The target is a MarR family winged helix-turn-helix transcriptional regulator from Pseudomonas: MAEAVVGHNLTTVEFRMLYVLANGVAVTPTQCSRSLNITMSTVSNIIGRLEDKGCIIRRRDQPDRRKITLEPSDLGLEIFELVQNKLCRLWERGLTDLGPRL

The starting design is a 66-residue minibinder: SEDDRRAYLVSKKIVEEYRAETPPGDEEAHSPVAPFNHVIARIREAGDHEMLDLFWNFAFSLARNN

In silico complex, binder last:
């Protein structure tokens, strides 16, 4: 529903993908699919959107032949750090102040 | 929501365990990034994809509400 996230025009799943790439949890589309528990079709769509926003870079490694790897761009890392810091601070505050009232 | 409450309880437990293992005098320990990443890693290691989704939904809902 409220898919726009934290002031950088990223959806929640787009940020989650950026998160797993930025933290080295995933480096291939298949790893993204497994880590996020989404289909390869969905992964491909999200990759396209993040590329269009300038947040990730697609690499094709010659030794792995047909393998594509993904990494955050410089802009992607800047956005990731800003969003992560805000998200983590509000999340921690919620664990302390708001959570018991849920 | 019930889902948010579930994510809260799991997160709280893991954070309390993490902080018991981490001395409070560390300047970086005042930043929420390390415990945030730790909770995600613990849930991922357990293979609990449903809880991982609930965790992220909870965190994003908190950010939207400021």
């Amino acid at each position: 529903m409220a898919e726009a996230v934290v002031g950088h025009n990223l959806t929640t799943v787009e940020f989650r993908m950026l998160y797993v790439l930025a933290n080295g949890v995933a480096v291939t589309p298949t790893q993204c699919s497994r880590s996020l528990n989404i289909t390869m079709s969905t992964v491909s769509n999200i990759i396209g959107r993040l590329e269009d926003k300038g947040c990730i870079i697609r690499r094709r490694d010659q030794p792995d032949r047909r393998k594509i790897t993904l990494e955050p761009s410089d802009l992607g890392l800047e956005i990731f750090e800003l969003v992560q810091n805000k998200l983590c601070r509000l999340w921690e505050r919620g664990l302390t102040d708001l959570g018991p009232r849920l | 929501s019930e889902d948010d409450r579930r994510a809260y309880l799991v997160s709280k437990k893991i954070v309390e365990e993490y902080r018991a293992e981490t001395p409070p005098g560390d300047e970086e320990a005042h930043s929420p990034v390390a415990p945030f990443n730790h909770v995600i890693a613990r849930i991922r290691e357990a293979g609990d994809h449903e809880m991982l989704d609930l965790f992220w939904n909870f965190a994003f809902s908190l950010a939207r509400n400021n």

The site is mostly helical. One stretch of the target presents T12, F15, R16 and Y19, and another presents L87, C88, W91, E92 and L95. The binder meets them with three helices, the second and third of which reach both stretches. All structures and effects described here come from computation, and none has been measured in the lab.

Each step edits the best design so far, called the reference, and is compared with it. Edited positions always belong to the binder.

The first step changes Y to A at position 8 and K to E at position 12, and is predicted to be beneficial. Both sit in helix 1. Y8 lay against the target's L95 and G99, whereas the small alanine meets L98. Position 12 gives up a hydrogen bond to the backbone of L95 but stays beside that residue. Losing bulk may let the helix settle differently, though neither edit can be credited alone. This becomes the reference.

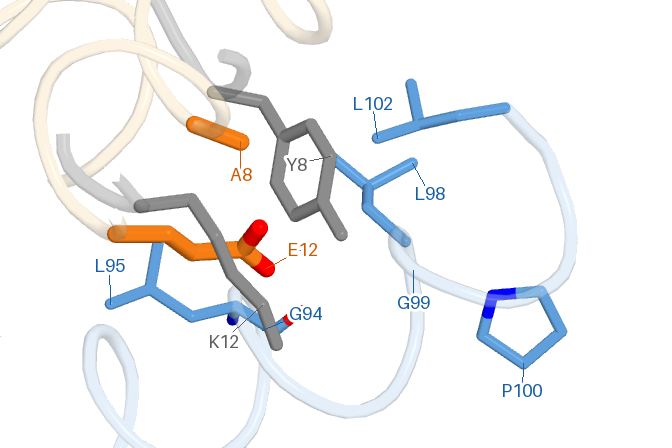
Y to A at 8 and K to E at 12 near the target's L95, L98 and G99, with old side chains in gray, new ones in orange and target residues in blue. The close-ups each come from a single predicted structure, whose polar contacts are dashed; the text goes by what most predictions agree on, which may be fewer bonds.

With A to Y at position 8, P to I at 35 and W to F at 56, predicted binding is reduced. The restored tyrosine reaches the target's L95, G99 and L102, while the binder's F58 loses G94 and L98. In helix 2, isoleucine meets the target's W91, which proline only grazed. In helix 3, F56 keeps the target's F15 and R16 but lets go of Y19. The edits are dropped.

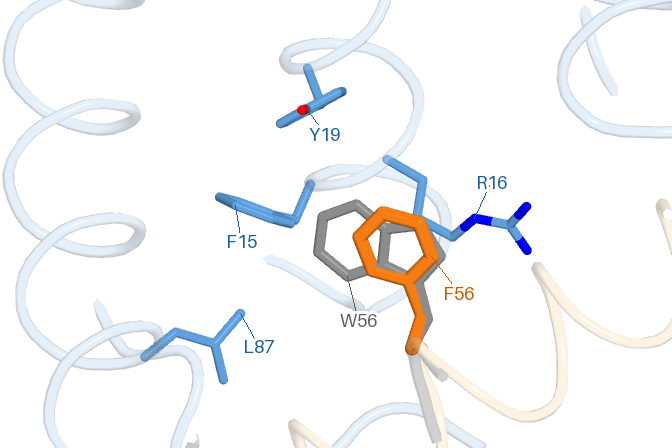
W to F at 56, beside the target's F15, R16 and Y19.

The next step combines P to L at position 35, W to F at 56 and N to Q at 66, and predicted binding is improved. Leucine rests against the target's W91 and E92, plausibly giving the indole ring more nonpolar cover than proline did. The terminal glutamine stays by the target's L90. F56 behaves as before, so it is unlikely to explain the previous loss by itself. All three edits join the reference.

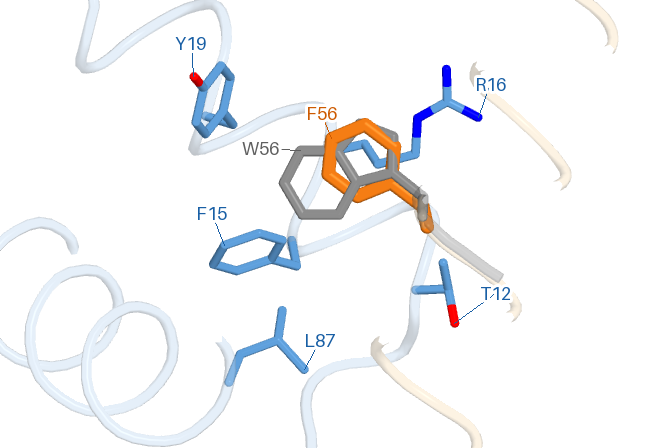
W to F at 56, with the target's T12, F15, R16, Y19 and L87.

Changing L to V at position 52, F to L at 56 and R to E at 64 is predicted to be strongly deleterious. No reliable bound arrangement emerges, so there are no new contacts to read. Of these helix 3 residues, only F56 had substantial contacts, with the target's F15 and R16. That makes its ring a suspect, without clearing the other edits.

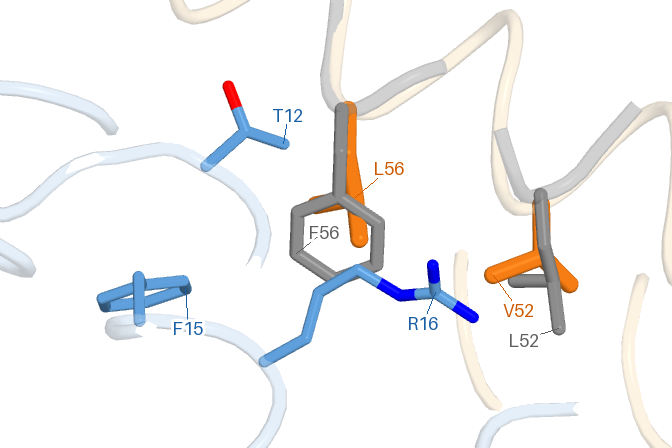
F to L at 56 and L to V at 52, near the target's T12, F15 and R16.

A variant with S to D at position 11, L to Y at 52 and A to G at 59 is predicted to bind much worse. The aspartate gains a hydrogen bond to the target's W91, but puts a charge beside that ring and L95, where shedding water may be costly. Y52 only skims the target. Glycine loses alanine's hold on the target's L87 and W91, and may also loosen helix 3.

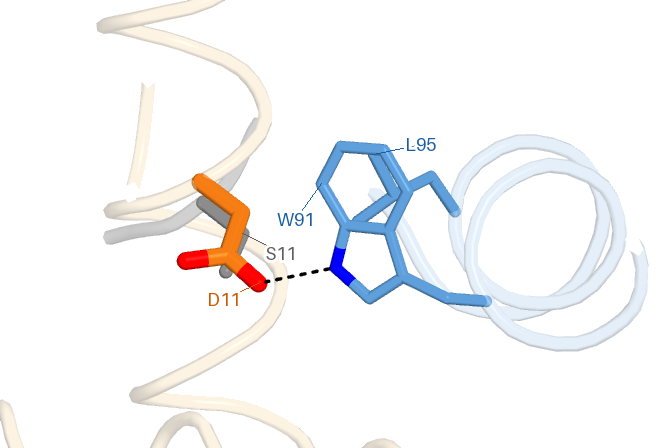
S to D at 11, next to the target's W91 and L95.

Predicted binding also falls sharply with S to Y at position 11, F to M at 55 and F to W at 56. Y11 hydrogen-bonds to the target's W91, M55 stays against that ring, and W56 regains the target's Y19. However, the binder's L35 loses W91, and the salt bridge from the binder's R19 to the target's E92 breaks. The reshaped side chains around W91 may be displacing their neighbors.

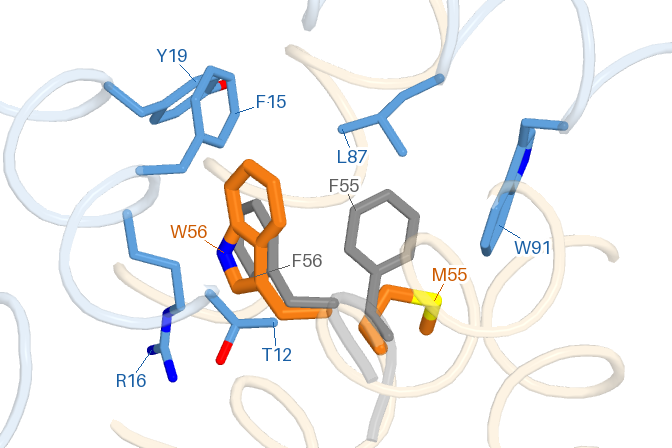
F to W at 56 and F to M at 55, with the target's F15, R16, Y19 and W91.

Next come E to A at position 12, I to V at 40 and L to I at 62, and the design is predicted to bind better. Alanine surrenders the hydrogen bond that E12 had formed with the backbone of the target's G99. V40 still meets the target's Y19, and I62 still meets W91 and G94. The gains lie elsewhere: the binder's V33 adds the target's Q84 and N85, and its F36 adds Y19. Helix 2 seems to sit more snugly, and this design becomes the reference.

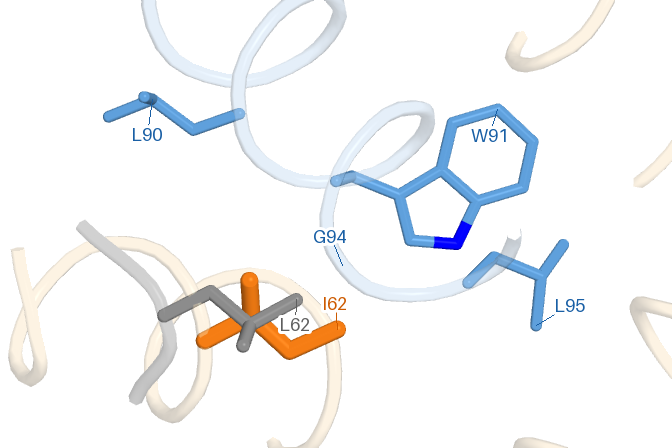
L to I at 62, among the target's L90, W91, G94 and L95.

Together, A to D at position 8, F to M at 36 and R to Y at 64 are predicted to be highly deleterious. F36 spanned both stretches of the site, touching the target's Y19, L87, C88 and W91. Methionine keeps Y19 and L87 but trades the others for F15 and Q84. The binder shifts and its salt bridge to E92 is lost. Neither D8 nor Y64 finds a steady partner. A flexible chain may brace this spot less well than a flat ring.

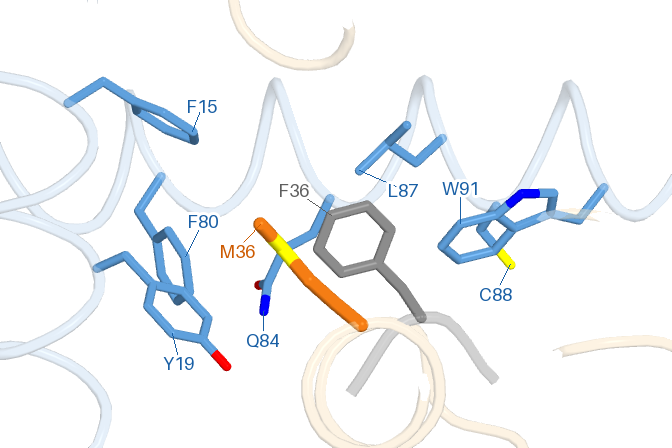
F to M at 36, surrounded by the target's F15, Y19, Q84, L87, C88 and W91.

With F to G at position 36 and I to K at 62, predicted binding is greatly reduced. The model cannot place the binder with any confidence. Glycine removes the ring that bridged the site, and lysine brings a charge where isoleucine lay against the target's W91 and G94. Either could be enough.

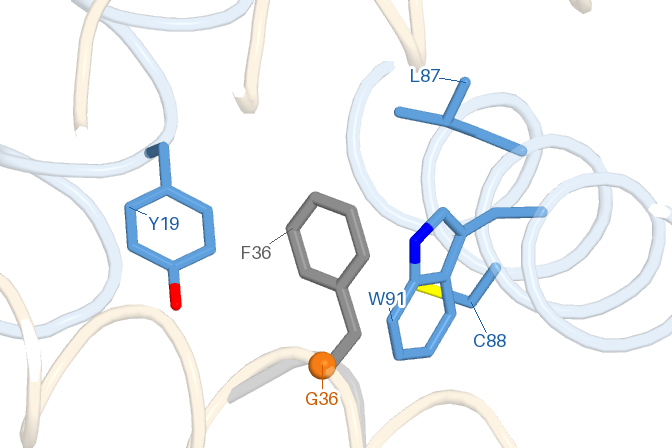
F to G at 36, with the variant laid onto the earlier design's pose beside the target's Y19, L87, C88 and W91.

The step with V to T at position 15, A to K at 59 and Q to M at 66 is predicted to bind far worse. The more polar threonine hardly reaches the target's W91, which valine covered. K59 forms a salt bridge with the target's D97, and M66 adds R89 and R93, but the bridge to E92 disappears. A long, charged residue probably fits poorly where alanine nestled against the target's L87 and W91.

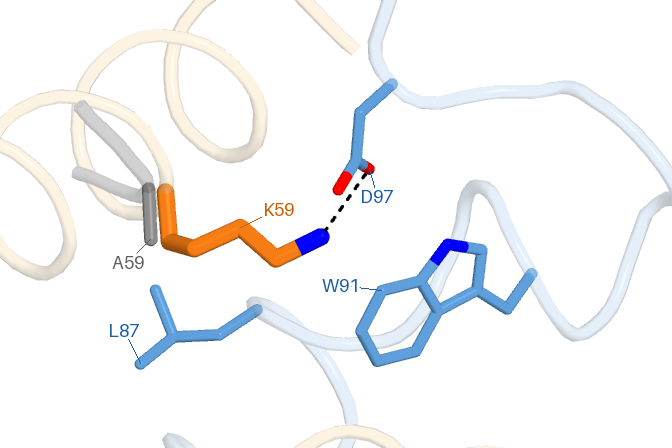
A to K at 59, with the target's L87, W91 and D97.

Swapping V to Q at position 33 and L to Y at 52 leaves predicted binding much reduced. Glutamine hydrogen-bonds to the target's Q84 and keeps C88, but loses N85. Y52 again makes only glancing contact. These modest changes do not explain so large a drop, although every replacement of L52 so far has come with one.

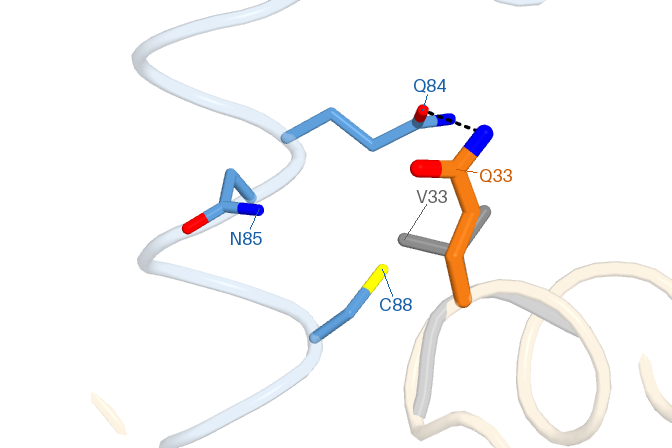
V to Q at 33, beside the target's Q84, N85 and C88.

A design carrying P to N at position 32, A to F at 59 and F to L at 60 is predicted to bind substantially worse. Asparagine keeps the target's C88 but loses proline's contacts with R89 and E92. F59 reaches the target's F15 at the expense of W91, and L60 retains T12 and F15 without V5 or L87. Moving the ring one position along helix 3 apparently does not reproduce the fit.

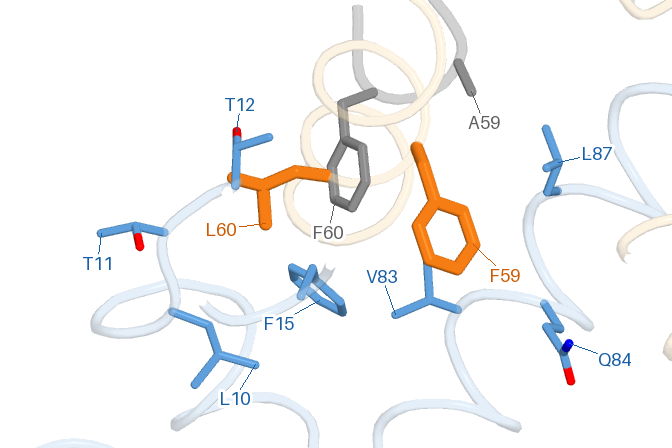
F to L at 60 and A to F at 59, near the target's T12, F15 and L87.

The combination of V to G at position 33, R to H at 44 and F to M at 60 is predicted to be deleterious. G33 scarcely meets the target's Q84, and H44 loses what little contact arginine had. Methionine touches the target's L10, T12 and F15 but, like leucine, misses V5 and L87. The binder slides and the E92 salt bridge opens, perhaps because two nonpolar supports are weakened together.

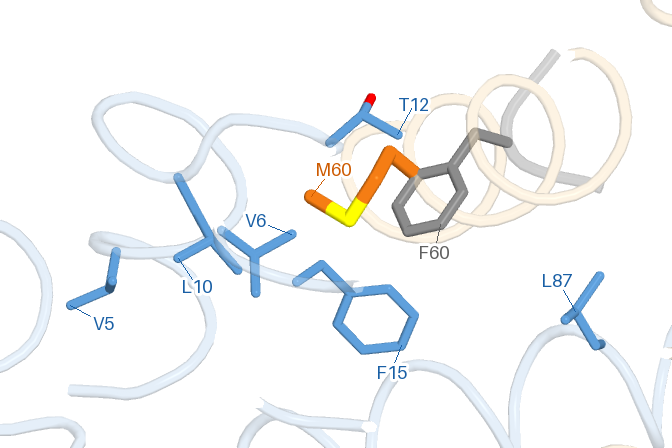
F to M at 60, with the target's V5, L10, T12, F15 and L87.

Changing V to I at position 15, P to Y at 32 and F to G at 56 greatly reduces predicted binding. No trustworthy complex results. Tyrosine may be too large for proline's place against the target's C88, R89 and E92, and glycine strips away the ring that covered F15, R16 and Y19. The effect of the extra carbon at position 15 cannot be separated out.

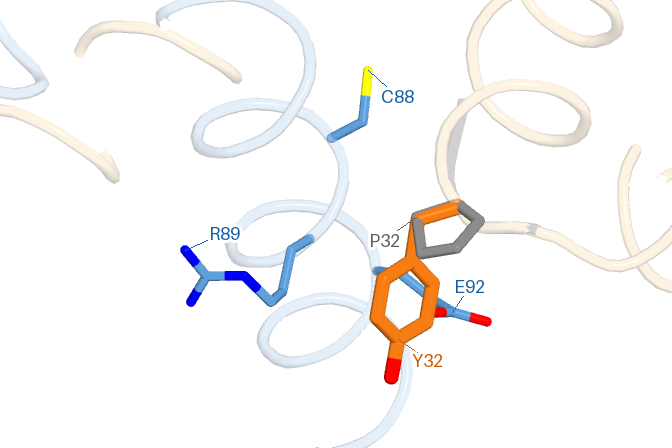
P to Y at 32, with the variant laid onto the earlier design's pose by the target's C88, R89 and E92.

With L to P at position 9, R to N at 44 and F to Y at 58, the design is predicted to bind worse. Proline loses the target's L102 and may distort helix 1, while N44 has no stable partner. F58 sat among the target's W91, L95 and L98, but tyrosine only brushes W91 and L95. Its hydroxyl may be a poor match for this greasy patch.

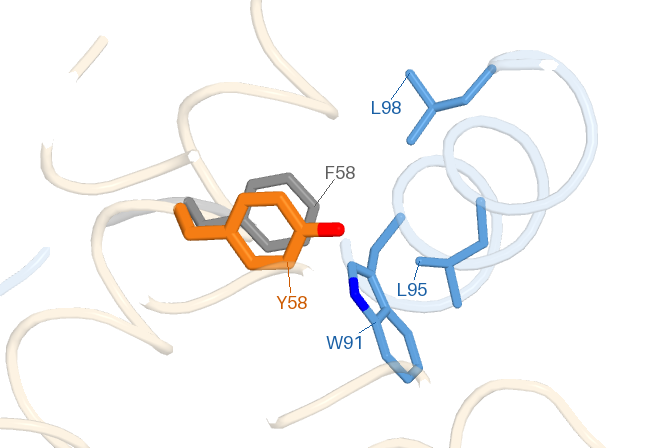
F to Y at 58, near the target's W91, L95 and L98.

The edits R to K at position 19, F to E at 60 and R to I at 64 are predicted to be severely deleterious. Lysine keeps the positive charge but not the salt bridge to the target's E92. E60 hydrogen-bonds to the target's T12 while giving up the ring's contacts with V5, F15 and L87, probably a poor exchange. I64 stays clear of the target, and the binder changes position.

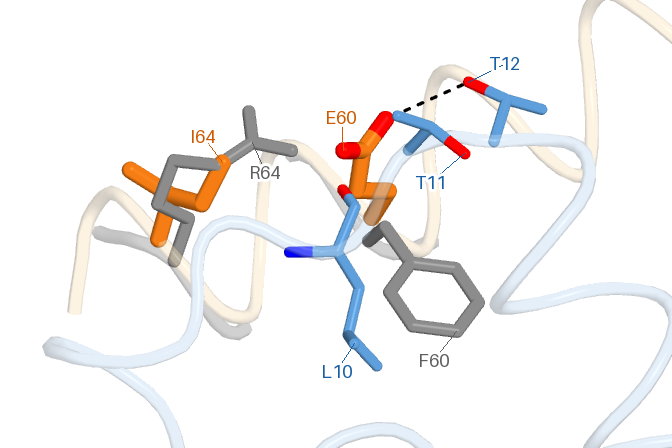
F to E at 60 and R to I at 64, with the old binder laid onto the new pose near the target's L10, T11 and T12.

Pairing R to K at position 44 with F to L at 58 leaves predicted binding far weaker. Leucine loses the hold on the target's W91, L95 and L98, and merely skims L87, L90 and L102. The binder shifts and again loses the E92 salt bridge. Since R44 was hardly engaged, the missing ring is the likelier cause, suggesting that position 58 needs shape as well as hydrophobicity.

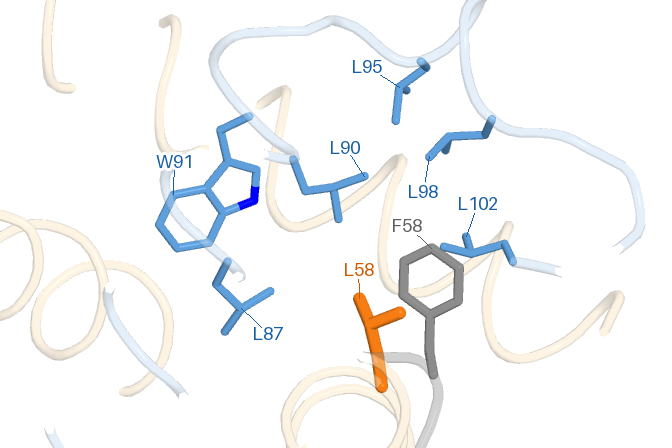
F to L at 58, among the target's L87, L90, W91, L95, L98 and L102.

The best design overall is the reference from step seven, which is predicted to bind far better than the start and has a confidently modelled interface: SEDDRRAALVSAKIVEEYRAETPPGDEEAHSPVALFNHVVARIREAGDHEMLDLFFNFAFSIARNQ

It differs from the starting binder at A8, A12, L35, V40, F56, I62 and Q66.

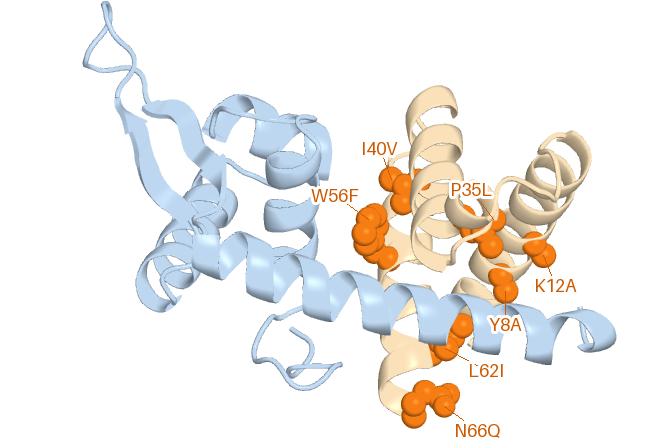
The whole final complex, with the target in pale blue, the binder in pale orange and side chains that differ from the start as orange spheres.

The predictions favor a binder that surrounds the target's W91 with nonpolar side chains, here V15, L35, F36, V39, F55, F58, A59 and I62. Phenylalanines appear to carry much of the interface: position 36 bridges the target's Y19 and W91, 56 covers F15, R16 and Y19, 58 meets L95 and L98, and 60 joins T12 and F15 to L87. Compact residues are favored at binder positions 8, 11, 12 and 59, along with proline at 32 and valine at 33 against the target's C88.

The polar contacts to keep are the binder's R19 with the target's E92, its D53 with R16, and its N37 with Y19. The E92 bridge vanishes in many poorer designs, even when position 19 is untouched, so it may signal a well-seated binder.

Because edits came in groups, these preferences are inferences. Still, the predictions argue against glycine at contact positions, against swapping the phenylalanines for nonaromatic side chains, and against giving up a close nonpolar fit to gain a hydrogen bond or salt bridge.